An alanine on a target helix sat in the middle of this site, with side chains from two binder helices gathered around it and acidic residues on either side. The target was a lysozyme inhibitor LprI N-terminal domain-containing protein from Pseudomonadota, possibly just one domain of it, and the binder was a 76-residue minibinder. All structures and binding effects here were computed, and none was tested experimentally.

Target sequence: MTLLLLVAFPVLAQECSATDAQAVESSVDSLDSWGSIHAAYQRYSYCDDGAIAEGFTDRVVHLLATQWASLSQVRRLIAHDPEFQDFVLRHINASALTSELDRVAHLARHQCPRSATLLCNQIAEAASER

Starting binder: GLTYKEKDEIVKKESAELKKKYFDKYNGDAEKVVKAVVKELKKRGFSFSEGELEFMIRIFYKKFVEEEEKRRKKKR

This is the structural model for those sequences.
Amino acid sequence: MTLLLLVAFPVLAQECSATDAQAVESSVDSLDSWGSIHAAYQRYSYCDDGAIAEGFTDRVVHLLATQWASLSQVRRLIAHDPEFQDFVLRHINASALTSELDRVAHLARHQCPRSATLLCNQIAEAASER
Amino acid sequence: GLTYKEKDEIVKKESAELKKKYFDKYNGDAEKVVKAVVKELKKRGFSFSEGELEFMIRIFYKKFVEEEEKRRKKKR
Repeated sequence: MTLLLLVAFPVLAQECSATDAQAVESSVDSLDSWGSIHAAYQRYSYCDDGAIAEGFTDRVVHLLATQWASLSQVRRLIAHDPEFQDFVLRHINASALTSELDRVAHLARHQCPRSATLLCNQIAEAASER
Repeated sequence: GLTYKEKDEIVKKESAELKKKYFDKYNGDAEKVVKAVVKELKKRGFSFSEGELEFMIRIFYKKFVEEEEKRRKKKR
């Protein structure tokens, strides 16, 4: 008779430690691609609060505003990780620069690839919500 | 202890007037303003690390600059 020793570790909601917060804080300014944003989201989503969340918002909105053609990369990442869509959309909000939010809303309404109509509608709505 | 959101709200509130003061003093120079605001916040006895404060203020200052420049354009 084989006795399985169950090592019961408590299942705790992961909290953002000071070390993890420092790691994400030091990387925010270099999140200059959707791949890097997605990797940071996957690794540090539990740190996505306060100034760190505002930092993610700054990066998401900036990429949309200045590199709109990269929307195809966002769509590919969402296809592989559907929860990334909610991350992107919740980081289009009033903590971003108003000038960039206005540009994102304009791009989503007037420069939307036909294959991305639903996503563009969601982006435009998020960028216009104040 | 304080959650990260609670720390953020405290720093945002405590830095509000300092951002404006040092924006005027340094003519908007981001590096100088952030450094000065962090220095003053450390004197107020917060238990936050200098790196944490610097990150928070750098993030908050970007939006502040946009709003302040818009406000000054309206006065003209």

That alanine was Ala51. The binder's first helix lay along target residues Asp49 to Glu54, while its third ran from target Glu25 and Asp29, past Ala51, to the loop beginning at Ala94. A script chose the edits, all in the binder, and applied them to the running best, initially the starting sequence.

The first design was D8Y/E66L. Binder Asp8 had touched target Gly50 and hydrogen-bonded to the Ala51 backbone, close to the similarly charged Glu54. Binder Glu66 had rested against target Leu97 and Thr98 and hydrogen-bonded to Thr98 and Ser99. According to the structural model, the pair decreased binding sharply. No reliable complex emerged. Leucine cannot make side-chain hydrogen bonds and tyrosine needs much more room than aspartate, so either could have been responsible.

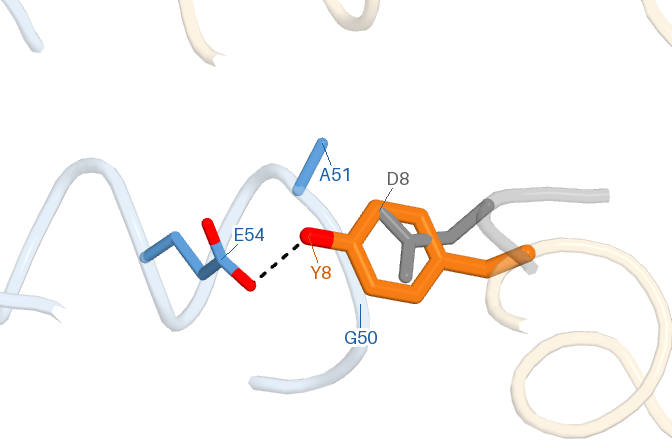
D8Y near target Gly50, Ala51 and Glu54, with the old side chain gray, the new one orange and target residues blue. Dashes in these pictures mark polar contacts in a single prediction; the description keeps to bonds found in a majority of the models.

In Y4F/K63E, binder Tyr4 had hydrogen-bonded to target Glu25 and leaned on Ala51 and Ile52, while binder Lys63 had hydrogen-bonded to target Thr98 and the backbone of Ala94 and Ala96. With these edits in place, the binder was predicted to fall far short of the running best. Its position on the target became uncertain. Both edits removed hydrogen-bond donors, and glutamate would probably be repelled by the backbone carbonyls that suit a lysine.

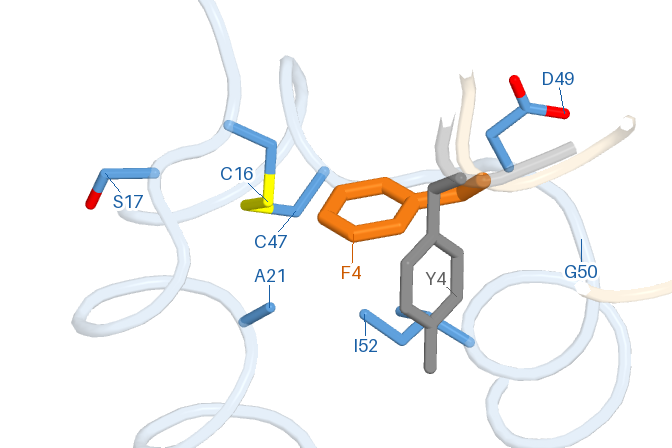
Y4F overlaid on the earlier design's pose, near target Ala21, Asp49, Gly50 and Ile52.

D8Y alone replaced the aspartate beside target Gly50 and Ala51. The variant showed poorer predicted binding. The tyrosine touched both residues and hydrogen-bonded to target Glu54, but the Ala51 backbone bond disappeared. Binder Tyr4 also lost target Glu25 and Ile52, and binder Ile59 lost target Glu54, suggesting that the ring had nudged its neighbors out of place. The drop was smaller than with D8Y/E66L, which implicated E66L in that earlier result.

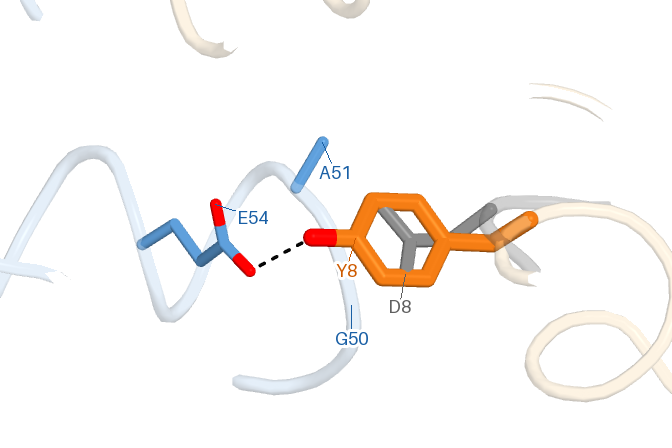
D8Y beside target Gly50, Ala51 and Glu54.

D8E lengthened the same aspartate, which had bonded to the target's Ala51 backbone. For this variant, the computed affinity declined. Glutamate kept that bond and touched both Gly50 and Ala51, so the contacts offered no clear explanation. A longer acid may simply have fitted badly so close to the target's main chain.

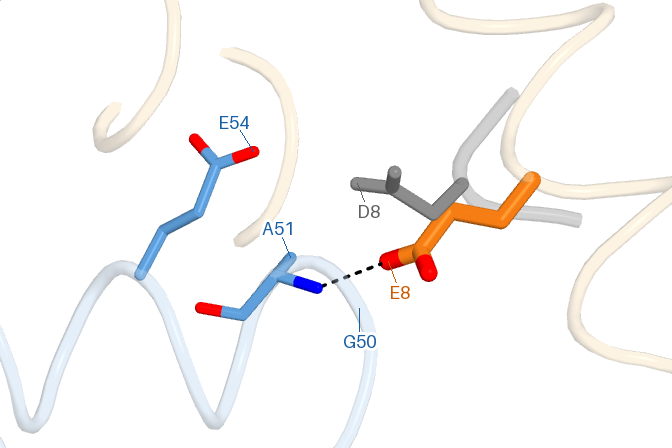
D8E with target Gly50, Ala51 and Glu54.

K5R changed a binder lysine that had lain against target Asp49. According to the model, it left binding essentially unaffected. Arginine kept the contact and added a salt bridge, but the K5R edit was not retained. Salt bridges exposed to water often gain little, because both partners must shed some hydration to form them.

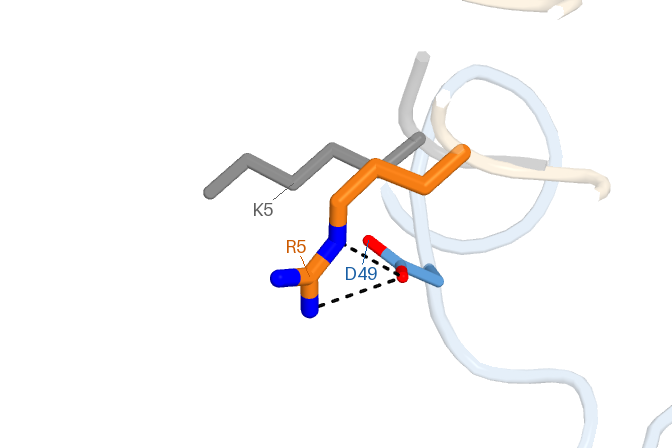
K5R next to target Asp49.

K63Y/E66S altered both binder residues that had hydrogen-bonded to the target loop from Ala94 to Ser99. With the pair in place, the binder was expected to underperform the running best by a wide margin. The model could not place it with confidence. Serine was probably too short to stand in for glutamate, and a rigid tyrosine could hardly imitate a flexible lysine, though the two effects were not separated.

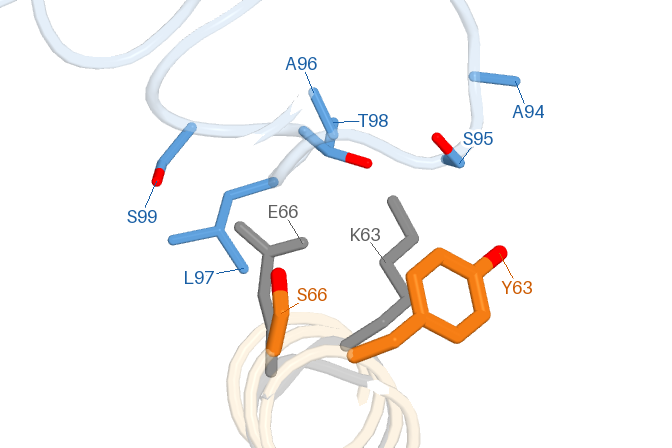
K63Y and E66S overlaid on the earlier design's pose, along target Ala94 to Ser99.

In E52Y/I59Y, binder Glu52 had sat near the negative charge of target Glu25, and binder Ile59 had pressed against target Glu54. The variant showed much poorer predicted binding. There was no dependable pose to inspect. Two added rings may have crowded the face of the third helix, outweighing any relief of charge repulsion.

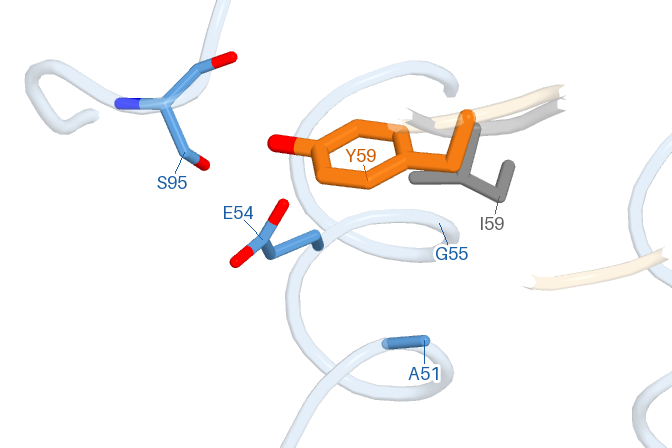
I59Y overlaid on the earlier design's pose, near target Ala51, Glu54, Gly55 and Ser95.

F60Y added a hydroxyl to a binder ring that had contacted target Ala51 and Glu54. For this variant, the predicted affinity improved, and it became the running best. Tyrosine kept the same partners. Elsewhere, binder Glu52 gained a hydrogen bond to target Gln22 and came to rest against Gln22 and Glu25, while binder Asp8 was no longer close to target Glu54. The benefit may have come from a small change in how the binder sat, since the hydroxyl showed no bond of its own to the target.

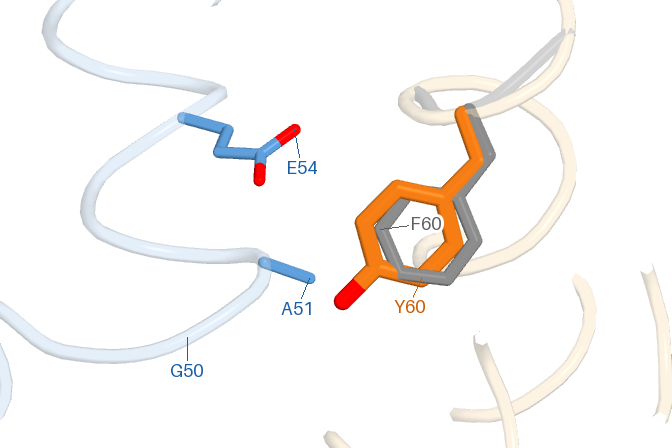
F60Y beside target Gly50, Ala51 and Glu54.

Y4L/R58Q replaced binder Tyr4, which had bonded to target Glu25 and touched Ile52, and binder Arg58, which had formed a salt bridge with target Asp29. According to the model, these edits greatly decreased binding. No trustworthy arrangement was found. Leucine lacks the hydroxyl and glutamine the charge, so the binder plausibly lost its hold on both acids at once.

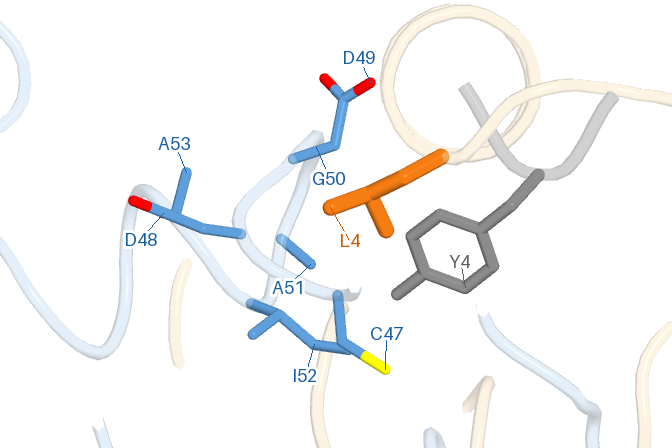
Y4L overlaid on the earlier design's pose, beside target Cys47 to Ala53.

In E52D/E66Q, binder Glu52 had engaged target Gln22 and Glu25, and binder Glu66 had held target Leu97, Thr98 and Ser99. With both edits, the binder fell well behind the running best in the prediction. The shorter Asp52 lost Gln22 yet stayed near the charge of Glu25. Gln66 still bonded to Thr98 but let go of Ser99, and binder Lys63 lost its own Thr98 bond. Both ends of the third helix's contact surface seemed to have loosened.

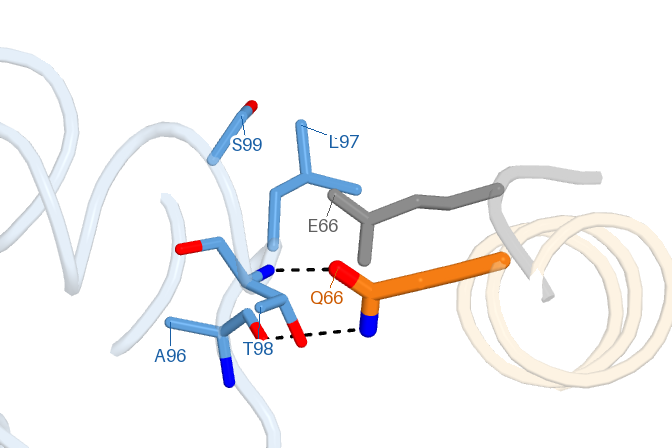
E66Q against target Ala96, Leu97, Thr98 and Ser99.

D8T/V65A changed binder Asp8, still against target Gly50 and Ala51 and bonded to the latter's backbone, and binder Val65, which had no persistent target partner. The variant showed better predicted binding, and both edits were carried forward. Thr8 touched Gly50 and Ala51 without the backbone bond, and Ala65 stayed clear of the target. Binder Tyr4 gained target Asp49, although binder Glu52 lost its recently acquired contacts. A compact, neutral threonine plausibly suited this acidic neighborhood, but this design could not separate its effect from that of V65A.

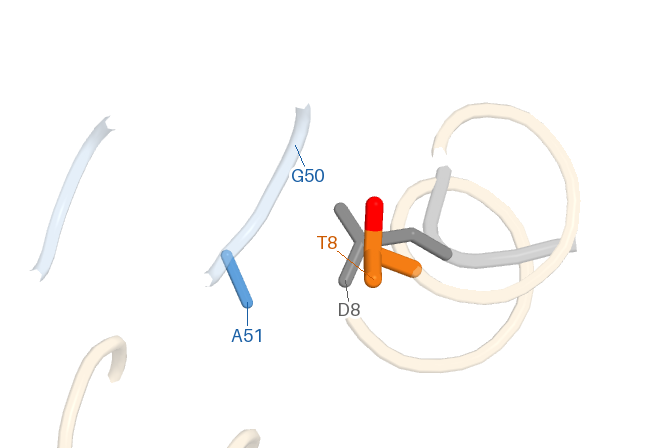
D8T beside target Gly50 and Ala51.

R58G/E66Q replaced the binder arginine paired with target Asp29 and the glutamate bonded to target Thr98 and Ser99. For this variant, the modeled affinity declined. Gly58 made no lasting contact, Gln66 kept Leu97 and a bond to Ser99 but lost Thr98, and binder Tyr60 lost target Ala51. Glycine also tends to destabilize helices. In both designs containing it, Gln66 reproduced only part of the glutamate's network, which may have contributed.

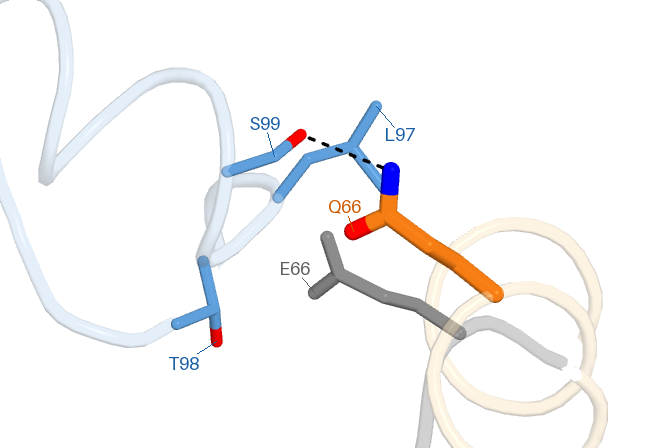
E66Q with target Leu97, Thr98 and Ser99.

In Y4A/K63M, binder Tyr4 had been nestled among target Ala21, Glu25, Asp49 and Ile52, bonding to Glu25, and binder Lys63 had bonded to target Ala94, Ala96 and Thr98. According to the structural model, binding decreased steeply. The docking became unreliable. Alanine would leave the ring's space empty, and methionine has roughly lysine's reach without its amino group, so either loss could have mattered.

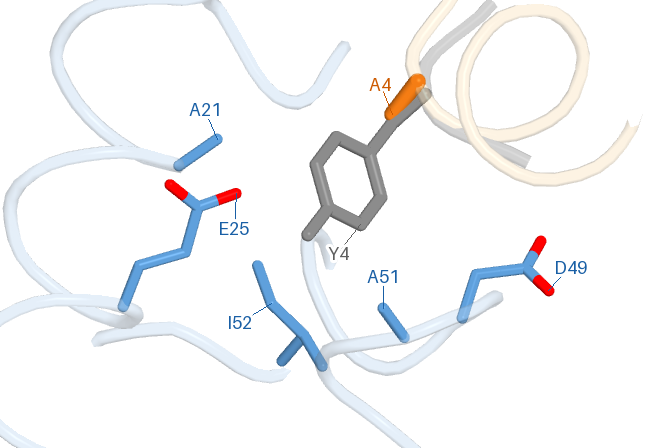
Y4A overlaid on the earlier design's pose, among target Ala21, Glu25, Asp49, Ala51 and Ile52.

E9D/N27D changed binder Glu9 in the first helix and Asn27 in a loop, neither of which had consistently touched the target. With these edits, the binder was predicted to outperform the running best, and took its place. Neither aspartate engaged the target. Binder Lys5 gained target Gly50 and binder Glu52 regained target Gln22, while binder Thr8 lost target Gly50, and binder Met56 and Tyr60 lost target Ala51. The effect was presumably indirect, and these shifts did not explain it.

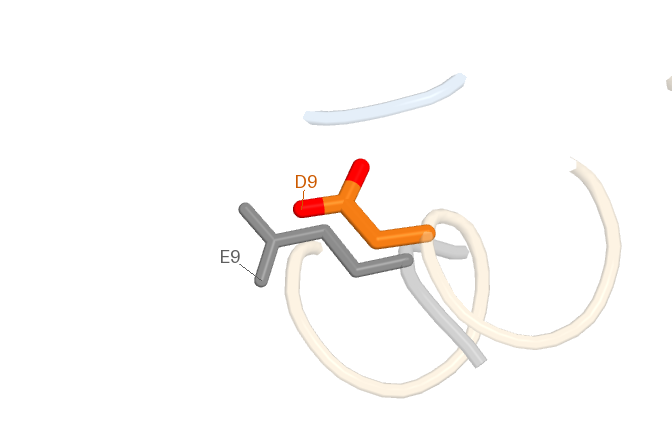
E9D, with no target residue close enough to be drawn.

Y4Q/E52H replaced the binder's Tyr4, set among target Ala21, Glu25, Asp49 and Ile52, and its Glu52, which had bonded to target Gln22 and touched Glu25. The variant showed far poorer computed binding. His52 hydrogen-bonded to Glu25, but Gln4 found no stable partner. Binder Lys5 lost target Asp49 and Gly50, and binder Thr8 lost a bond to the target's Ala51 backbone that it had made in the running best. The pattern suggested that the tyrosine had helped seat the first helix, although E52H may have shared the blame.

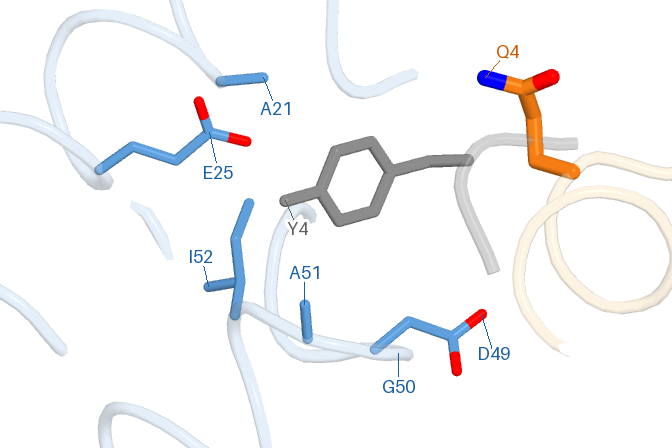
Y4Q near target Ala21, Glu25, Asp49 and Ile52.

In E52S/K62N, binder Glu52 had contacted target Gln22 and Glu25, and binder Lys62 had formed a salt bridge with target Asp58 and touched Leu97, near the positive Arg59. For this variant, the predicted affinity declined severely. The model settled on no convincing complex. Both replacements were probably too short to reach the old partners, and asparagine could not supply the salt bridge.

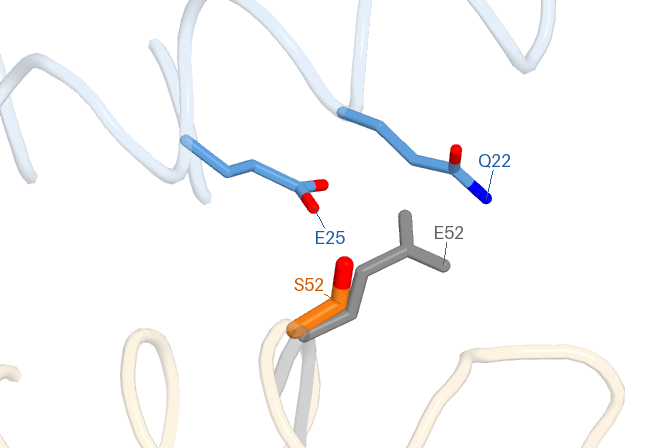
E52S overlaid on the earlier design's pose, near target Gln22 and Glu25.

E52Q neutralized the binder glutamate that had bonded to target Gln22 while lying near the charge of Glu25. According to the model, it left binding about the same, and the running best kept its glutamate. Glutamine touched both residues and hydrogen-bonded to Glu25 instead of Gln22. This looked like an even trade, suggesting that reach and hydrogen bonding mattered more here than charge.

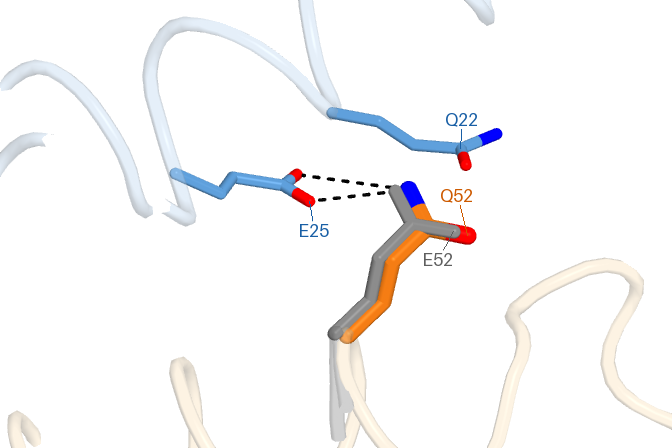
E52Q with target Gln22 and Glu25.

T8D put aspartate back in place of the binder threonine that had touched target Ala51 and bonded to its backbone. With this edit, the binder was predicted to underperform the running best badly. Asp8 kept the backbone bond and touched target Gly50. Binder Tyr4 and Tyr60 gained bonds to the target backbone, but Tyr4 lost its packing against target Glu25 and Asp49, and binder Lys5 lost target Gly50. This single edit supported threonine's own contribution, probably as a small side chain that brought no negative charge to an acidic patch.

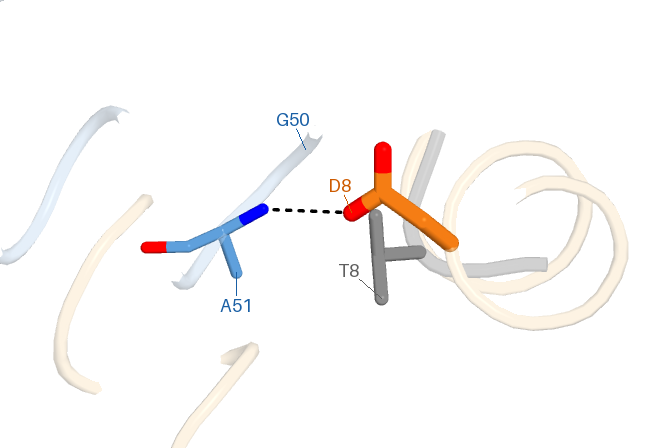
T8D beside target Gly50 and Ala51.

The best design overall was therefore D8T/E9D/N27D/F60Y/V65A, predicted to bind far better than the starting binder, with a confidently modeled interface.

Final binder: GLTYKEKTDIVKKESAELKKKYFDKYDGDAEKVVKAVVKELKKRGFSFSEGELEFMIRIYYKKFAEEEEKRRKKKR

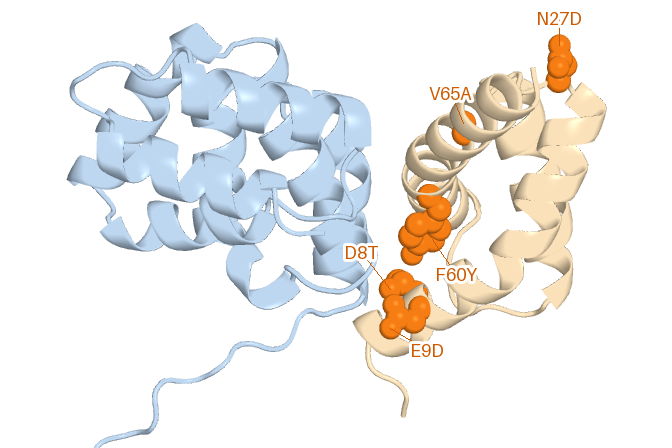
The whole final complex, with the target pale blue, the binder pale orange and side chains that differ from the start as orange spheres.

For this target, the predictions favored a close fit around Ala51, flanked by side chains that paired with its acids and its loop backbone. The clearest preferences, each backed by a single edit, were a small neutral threonine at binder position 8 and tyrosine over phenylalanine at 60. Position 5 accepted lysine or arginine, and 52 accepted glutamate or glutamine. Binder Phe55, against target Glu25, Val28, Ala51 and Ile52, and binder Lys12, paired with target Glu54, were never varied.

The predictions also favored keeping the binder's Tyr4 for target Glu25 and Ile52, Arg58 for Asp29, Ile59 for Glu54 and Gly55, Lys62 for Asp58, and Lys63 and Glu66 for the Ala94 to Ser99 loop. That evidence was less direct, since each was only changed alongside another residue. The changes to avoid, on these models, were an acid or a bulky ring at position 8, loss of the tyrosine at 4, and replacements unable to keep those salt bridges and loop hydrogen bonds.